Edits to a nanobody against Caligidae deoxynucleoside kinase

The target is deoxynucleoside kinase from Caligidae: MLLTNTLIRRAVRFRMQTIVDHCRQLHQGDKSARPKRPYTIVVEGNIGAGKTTFLQDIKELSPPGLIEVIEEPVDEWQAYKDKFNLMDMMYQDPKKWSFLFQVQVQLSMMKKYKTPYSRPIRIMERSLLSARFCFVENLYNNGFLEDAELHMLNDLYNFVIEHDCFICQTDLIVYLRTSPETAYQRMLQRSRSKAEKALPYNQFVQIHELHEDWLFRKTKFQPLSSRVVVIDGDEELEKMRLNYDEYQKVLLEDLPNL

The starting nanobody, numbered sequentially along its chain, is: QVQLQESGGGSVQAGGSLKLSCAASGRTFSLYAMGWFRQAPGQDREFVATITSGGTALYADSVKGRFTISRDNAKNTGYLQMNSLKPEDTAVYYCAADNVFYIGKHWYFDYWGQGTQVTVSS

Structure prediction before any mutation:
């Protein structure tokens, strides 16, 4: 006799609630005996905003052994199973491949949260938040995701984020706010990906506007999930390095032993 | 919604001190960054100091070492201690707040007070 859909849904709901309760106990529990995870900073911004340079500068100018930088796994997206360039497939035929690509983005980013750590601070290049709020949103708004595909991506996102799992928490969002003109020029000068250089400028601007609506104008995806610091990404790189002490003080203020 | 009210302005002779207060009402002030700006007659509004929700302070070069920004989250109040005042510090001083902290050439705040006058005589 097969289980009814109601009994199957009850079993799944019970297992999920138990996991949620356990994660909340670990997160909401005694902070003096806190779960061991690094302080997590996420750097958000458009393609070409200067995120990789910013991350490298912070690492170089910080005391050794303090900060671990985790970059977006773009190489993994370009060589899935050592065979498939999912990123190129998505840009060449976005209506066909956007859903598959975004599933890989979410999976690979989740794996980055689970990477073993040895340093007290983790700074990540982007997050599951921007994947959903900026990139999935952009693909849907352009008609590259069917309604059912969007719903499935939402369900995956909500399962990971809304259950407040210990590993997935972000303590601080840094929005590297760079004008579309500056970011576009940087992307053309520095990008090694043919797919990114082929992105139409109007879609590039749309991705910028989604970051603005989320992190600057605060008109979408509210309330903010963590503290947000906005840094002027149009600033000359040499001036940004001169301001490093001020940036470090603001970014690390939640860490009283530093 | 946050509403801000400045107080503590007034007249003082050069070299003197004043302490400005910014009282916040509405939502919990402890979640907000706060800033002080000033505007002299005929000039654009200029940044003076800012403090994060966690207490990290940044200052304009013109006031470093003379002004100290602080906050008392239990009282929902921010402060600007102004020492060694100069006639060029004469301005209307505005308190500002935002739940996002901005660093860069431009300072953006969603909420603003009405201003308090500071006058420094020669």
């Amino acid at each position: 006799m097969l289980l009814t859909n109601t009994l199957i849904r009850r079993a799944v709901r019970f297992r999920m609630q138990t996991i949620v309760d356990h994660c909340r106990q670990l997160h909401q529990g005694d902070k003096s005996a806190r779960p061991k995870r690094p302080y997590t900073i996420v750097v958000e911004g458009n393609i070409g905003a200067g995120k990789t340079t910013f991350l490298q500068d912070i690492k170089e100018l910080s005391p050794p052994g303090l900060i671990e930088v985790i970059e977006e796994p773009v190489d993994e997206w370009q060589a899935y199973k050592d065979k498939f360039n999912l990123m190129d497939m998505m840009y060449q035929d976005p209506k066909k491949w956007s859903f598959l690509f975004q599933v890989q983005v979410q999976l690979s980013m989740m794996k980055k949260y689970k990477t073993p750590y040895s340093r007290p601070i983790r700074i990540m290049e982007r997050s599951l938040l921007s994947a959903r709020f900026c990139f999935v949103e952009n693909l849907y708004n352009n008609g590259f995701l069917e309604d059912a595909e969007l719903h499935m991506l939402n369900d995956l996102y909500n399962f990971v984020i809304e259950h407040d799992c210990f590993i997935c928490q972000t303590d601080l969002i840094v929005y590297l706010r760079t004008s579309p003109e500056t970011a576009y020029q940087r992307m053309l000068q520095r990008s090694r990906s043919k797919a990114e250089k082929a992105l139409p400028y109007n879609q590039f601007v749309q991705i910028h506007e989604l970051h603005e609506d989320w992190l600057f104008r605060k008109t979408k995806f509210q309330p903010l999930s963590s503290r947000v610091v906005v840094i002027d990404g149009d600033e000359e790189l040499e001036k940004m390095r001169l301001n490093y002490d001020e940036y470090q003080k603001v970014l690390l203020e939640d860490l009283p032993n530093l | 919604q946050v509403q801000l009210q400045e107080s503590g302005g007034g007249s003082v002779q050069a070299g003197g001190s004043l302490k400005l207060s910014c009282a916040a009402s509405g939502r919990t002030f402890s979640l907000y960054a706060m800033g002080w700006f000033r505007q002299a007659p005929g000039q654009d509004r200029e940044f003076v100091a800012t403090i994060t929700s966690g207490g990290t302070a940044l200052y304009a070069d013109s006031v470093k070492g003379r002004f100290t920004i602080s906050r008392d989250n239990a009282k929902n109040t921010g402060y600007l201690q102004m020492n060694s005042l100069k006639p060029e510090d004469t301005a209307v001083y505005y308190c500002a707040a935002d739940n996002v902290f901005y660093i860069g050439k431009h300072w953006y705040f969603d909420y603003w007070g009405q201003g308090t006058q500071v006058t420094v005589s020669s």

All structures here are computed, and every effect on binding is a prediction drawn from them, not a measurement.

The first mutant combines F101I and D110G in CDR3. Phe101 pairs its backbone with target strand residues Val228 and Val230 and packs against Val229 and Val250, while Asp110 forms a salt bridge with target Lys218. When these edits are applied, contact should weaken sharply. No reliable binding arrangement emerges, perhaps because both a ring and a charge pair are removed.

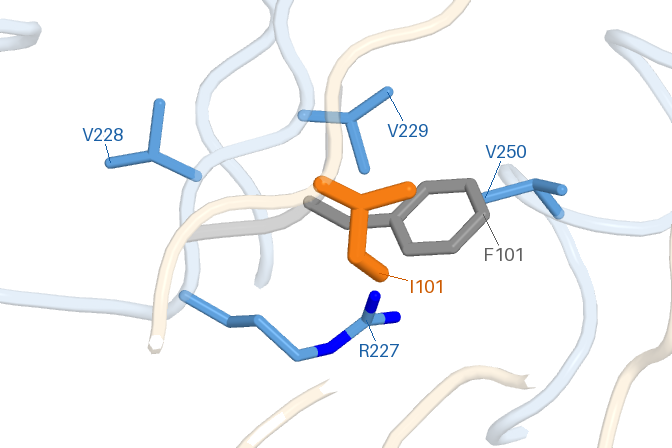
F101I near target Val228, Val229 and Val250, with the old side chain gray, the new one orange and target residues blue. The close-ups each come from a single predicted structure, whose polar contacts are dashed; the text goes by what most predictions agree on, which may be fewer bonds.

The next mutant pairs F101W with Y102H, replacing Phe101 and its neighbor, which rests on target Phe216 and Val230. The predicted outcome for target engagement is a large loss. The complex cannot be modeled with confidence. Tryptophan may be too bulky, or histidine too polar, for this hydrophobic surface.

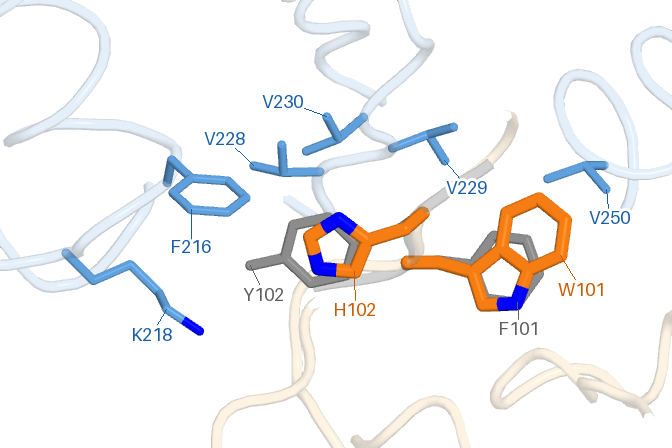
F101W and Y102H near target Phe216, Val229, Val230 and Val250.

V100I, Y102F and D110N come together. Val100 touches target Lys218, Val228 and Val230, beside the Tyr102 and Asp110 contacts. So edited, the binder is expected to bind much less strongly. Its placement becomes uncertain despite the conservative chemistry, possibly through loss of the Asp110 charge or the Tyr102 hydroxyl.

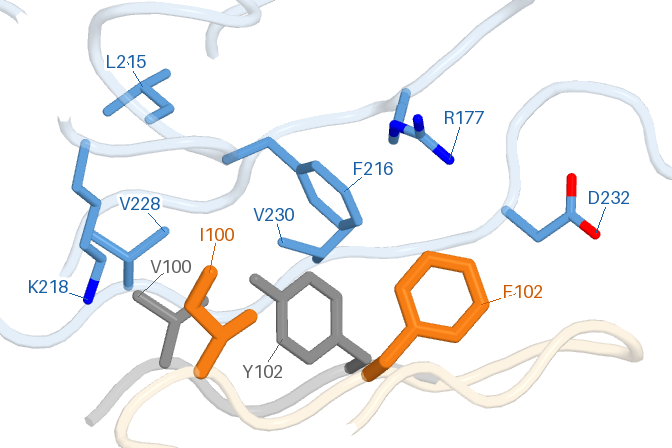
V100I and Y102F near target Phe216, Lys218, Val228 and Val230.

I103Y and Y108E alter two more CDR3 residues. Ile103 packs against target Val229, Tyr247 and Val250 and makes backbone hydrogen bonds with Val230 and Asp232; Tyr108 lies on target Phe216. With these edits, contact should weaken greatly. No dependable complex results. Tyrosine may crowd the space between target strand and helix, and glutamate is a poor partner for a phenyl ring.

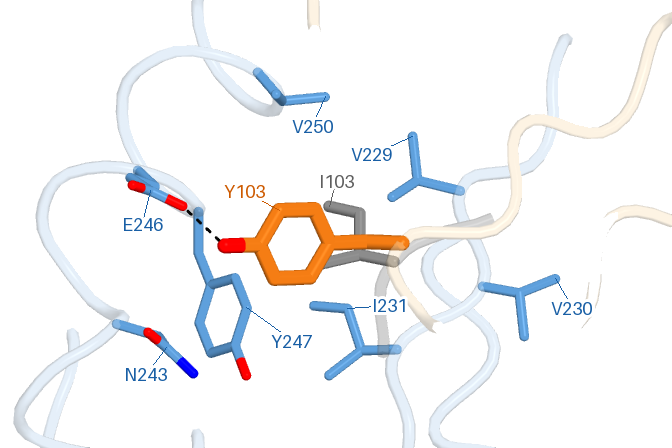
I103Y near target Val229, Tyr247 and Val250.

Another mutant carries S53W, N99E and W107Y. Ser53 in CDR2 only grazes target Arg227 and Glu253. In CDR3, Asn99 hydrogen-bonds to target Lys218 and Trp107 has no stable contact. The computed outcome is a large improvement, and this mutant becomes the working design. Trp53 packs against target Arg227 and Val229, whereas Glu99 hardly reaches Lys218, Tyr107 stays clear of the target and Val100 loses its Lys218 contact. The broad indole ring is the likeliest source of the gain, though it is not tested alone.

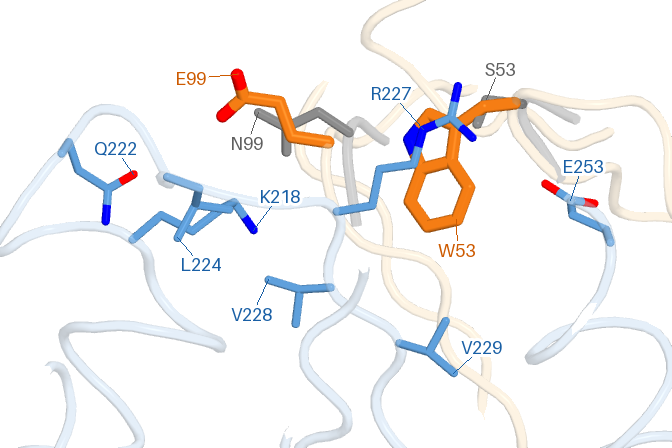
S53W and N99E near target Lys218, Arg227 and Val229.

T52N, I103W and G104H are made on this design. Thr52 in CDR2 touches the target helix at Val250 and hydrogen-bonds to Glu253, Ile103 sits between strand and helix, and Gly104 brushes target Asp232. This mutant is predicted to bind far less strongly. It has no well-defined position on the target, perhaps because the larger side chains disturb the strand pairing.

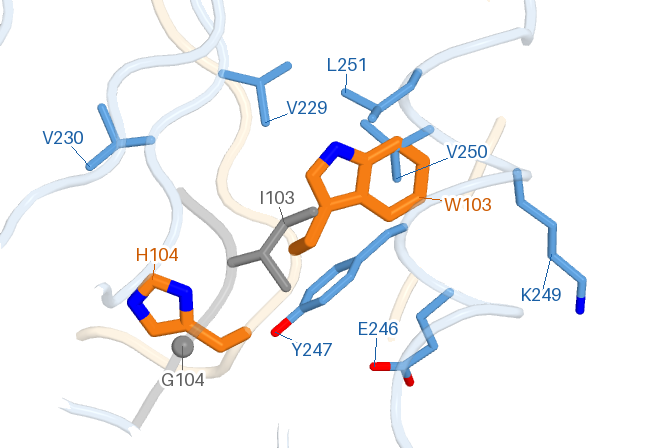
I103W and G104H near target Val229, Tyr247 and Val250, with the mutant overlaid on the working design.

S30D and T56I follow. Ser30 in CDR1 is marginally in contact with target Arg227, while Thr56 in CDR2 packs against target Lys249 and Val250 and hydrogen-bonds to Glu253. When these edits are applied, contact should persist about unchanged, and neither is kept. Asp30 remains peripheral, and Ile56 packs against Glu253 without a hydrogen bond. The Thr56 hydroxyl thus seems dispensable in this setting.

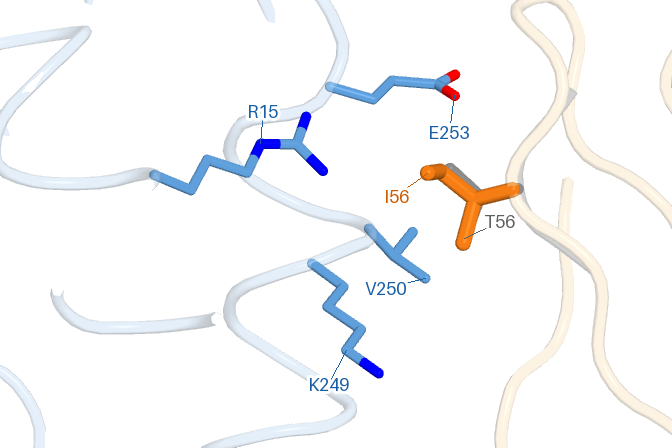
T56I near target Lys249, Val250 and Glu253.

T52E, E99D and Y108F change the residue bonded to target Glu253, the one grazing Lys218 and the one lying on Phe216. The modeled outcome is a large loss. Asp99 and Phe108 keep their predecessors' contacts, but Glu52 brings negative charge close to target Glu253 and Asp254. Repulsion probably explains why the binder shifts, parting Trp53 from target Val229 and breaking the Gly54 backbone bond to Glu253.

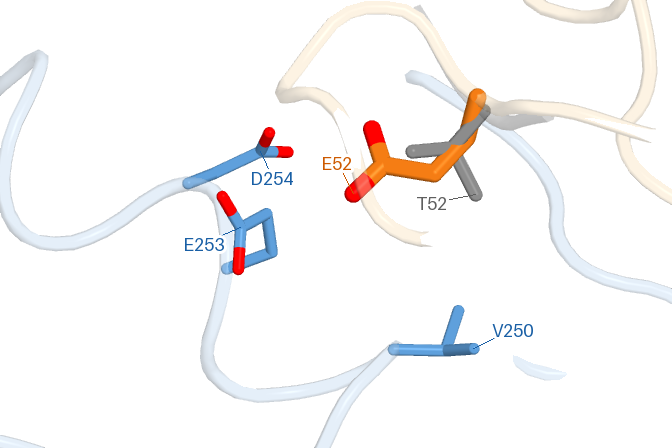
T52E near target Val250, Glu253 and Asp254, with the working design overlaid on the mutant.

T52N is next paired with Y102M, replacing the hydroxyl partner of target Glu253 and the ring against target Phe216 and Val230. The edited binder should bind much less strongly. No trustworthy arrangement is found. Asparagine may not reproduce the short hydroxyl's geometry, and flexible methionine may substitute poorly for a flat ring.

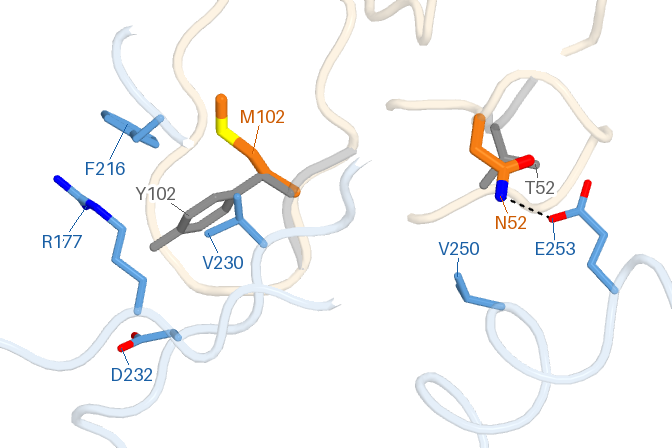
Y102M and T52N near target Phe216, Val230 and Glu253.

W53F, G54L and T56Q all fall in CDR2, where Trp53 covers target Arg227 and Val229, and both Thr56 and the Gly54 backbone bond to target Glu253. With these edits, predicted contact weakens severely. The binder cannot be placed reliably. A smaller ring offers less surface, and the loop may need glycine to hold its shape.

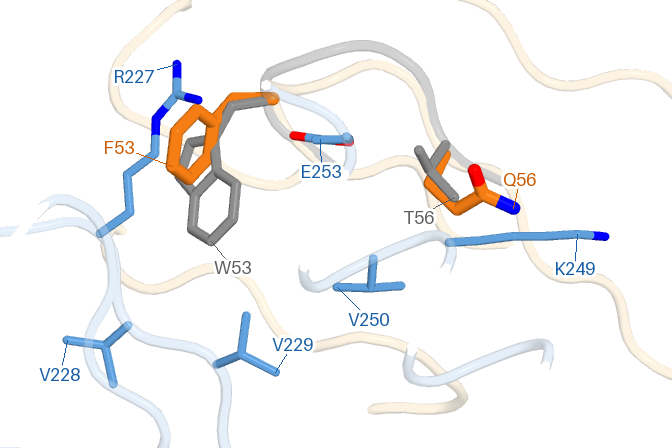
W53F and T56Q near target Arg227, Val229 and Glu253, with the mutant overlaid on the working design.

T52S and V100I remove a methyl group from the residue touching target Val250 and Glu253 and add one to the residue touching Val228 and Val230. The predicted outcome is an improvement, and both edits enter the working design. Ser52 keeps the Glu253 hydrogen bond, while Ile100 additionally reaches target Phe216 and Lys218. Trp53 gains target Leu172 and Thr56 bonds to the target Lys249 backbone, although Ile103 leaves Val250. Fuller packing with the hydroxyl preserved plausibly accounts for this, and V100I now seems an unlikely cause of its earlier mutant's loss.

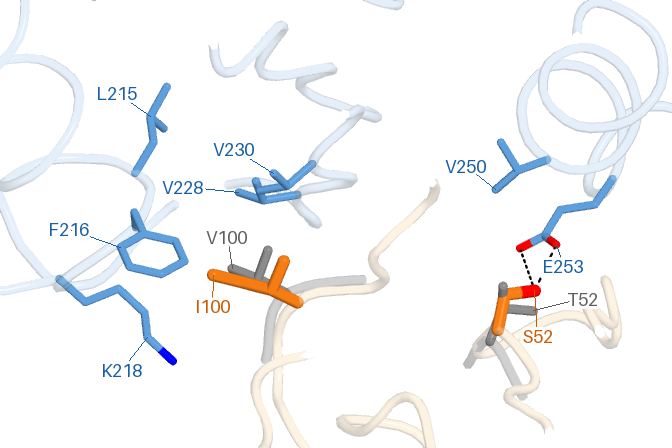
V100I and T52S near target Phe216, Lys218, Val230 and Glu253.

T56K, L58P and F101T are then combined. Thr56 bonds to target Lys249 and Glu253, Leu58 in CDR2 skims target Glu246, and Phe101 spans target Val229 and Val250. This mutant is expected to bind far less strongly. Its modeled position is unreliable. Threonine gives up most of the ring's hydrophobic surface, proline may distort the backbone, and lysine may be repelled by target Lys249.

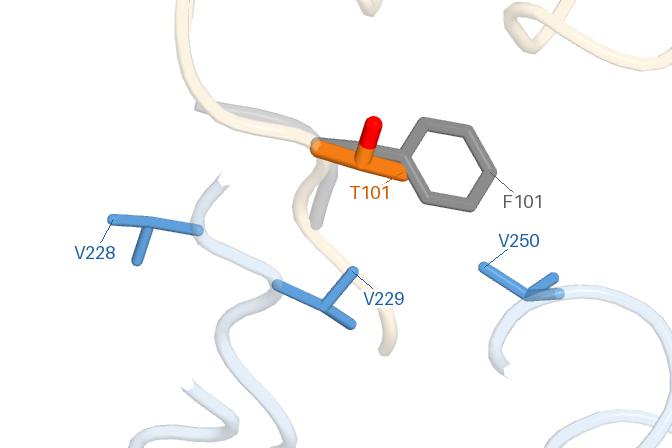
F101T near target Val228, Val229 and Val250.

G54Y and I100V change the glycine bonded to target Glu253 and the isoleucine reaching target Phe216 and Lys218. When they are applied, contact should weaken greatly. Tyr54 hydrogen-bonds to target Arg227 and packs against Glu253 and Asp254, but the binder moves, and Val100 touches only target Val228 and Val230. Trp53 loses target Leu172, Thr56 its Lys249 backbone bond, and Phe101 its Val229 contact. Since valine served in earlier working designs, displacement by tyrosine may be the greater cost.

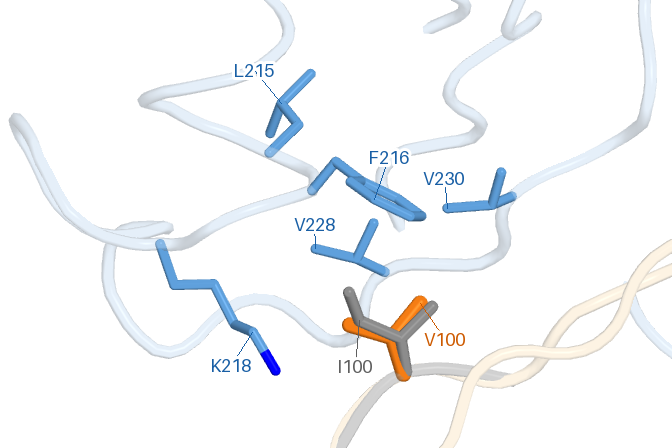
I100V near target Phe216, Lys218, Val228 and Val230.

Y102L and I103F replace the tyrosine on target Phe216 and Val230 and the isoleucine against Val229, Ile231 and Tyr247. The computed outcome is a large loss. Leu102 retains both neighbors, and Phe103 adds target Glu246 and Val250 but loses the backbone bond to Asp232. Trp53 leaves target Leu172, Val228 and Val229, while binder Tyr32 meets target residues 227 to 229. The extra bulk may disrupt strand pairing and CDR2 seating.

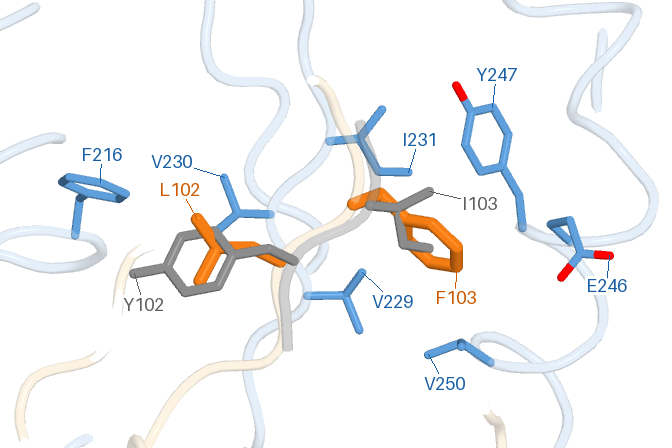
I103F and Y102L near target Phe216, Val230, Ile231 and Tyr247.

L58F, I100V and F101L alter the slight contact with target Glu246 and two residues lying along the target strand. So edited, the binder is predicted to bind less strongly. Phe58 packs against target Glu246 and Val250, and Leu101 keeps the contacts of Phe101. However, Val100 no longer reaches target Phe216 or Lys218, Trp53 loses Leu172, and Thr56 loses its Lys249 backbone bond. Undoing these earlier gains may explain the decline.

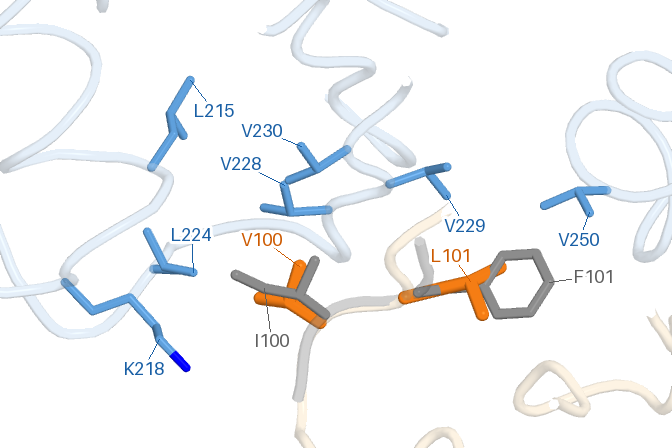
F101L and I100V near target Lys218, Val229, Val230 and Val250.

G54E and Y102V replace the glycine at target Glu253 and the ring on target Phe216 and Val230. With these edits, contact should weaken sharply. Glu54 forms a salt bridge with target Arg227 but approaches the like-charged Asp254, and Val102 no longer reaches Phe216. The binder shifts, again losing the Trp53 contact with Leu172 and the Thr56 bond to the Lys249 backbone. One new charge pair apparently cannot offset these changes.

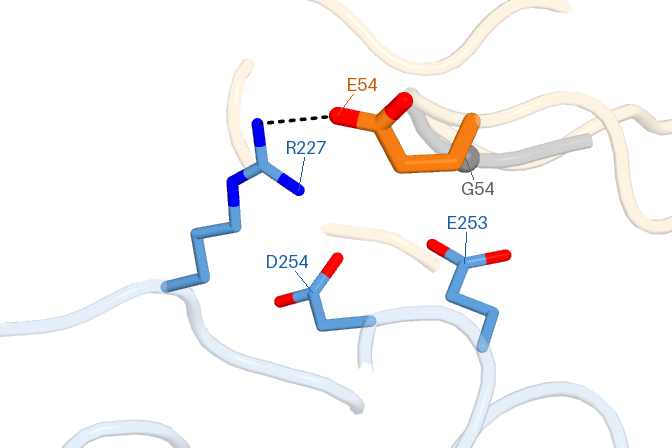
G54E near target Arg227, Glu253 and Asp254.

The best design carries T52S, S53W, N99E, V100I and W107Y. Its interface is modeled with confidence, and its predicted binding is much better than that of the starting nanobody: QVQLQESGGGSVQAGGSLKLSCAASGRTFSLYAMGWFRQAPGQDREFVATISWGGTALYADSVKGRFTISRDNAKNTGYLQMNSLKPEDTAVYYCAADEIFYIGKHYYFDYWGQGTQVTVSS

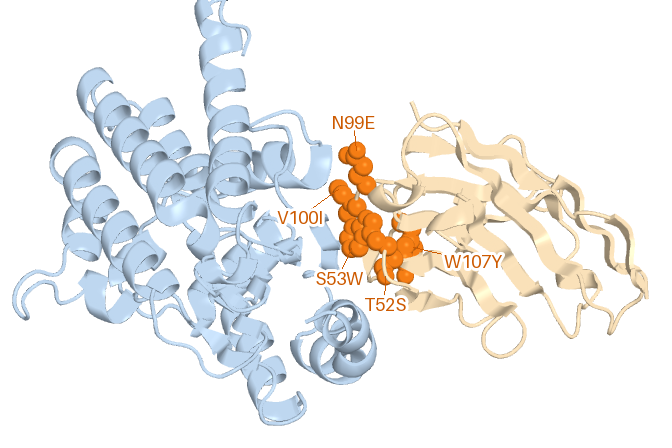
The whole final complex, with the target pale blue, the binder pale orange and side chains that differ from the start as orange spheres.

The predictions favor a binder whose CDR3 pairs its backbone with the target strand at Val228, Val230 and Asp232 and covers the surrounding hydrophobic surface. The preferred side chains are isoleucine at 100 and 103, phenylalanine at 101, and tyrosines at 102 and 108 against target Phe216. Binder Asp110 and Lys105 add salt bridges to target Lys218 and Glu235. In CDR2, the predictions favor tryptophan at 53 over target Leu172 and Arg227 to Val229, with a small hydroxyl at 52 and glycine at 54 bonding to target Glu253. Position 56 also accepts isoleucine in the one setting tested.

The predictions disfavor acidic residues near target Glu253 and Asp254, any tested side chain at 54, aromatic rings at 103, replacement of Phe101 or Tyr102, and loss of the charge at 110. Because every mutant combines edits, these preferences remain inferences about individual positions.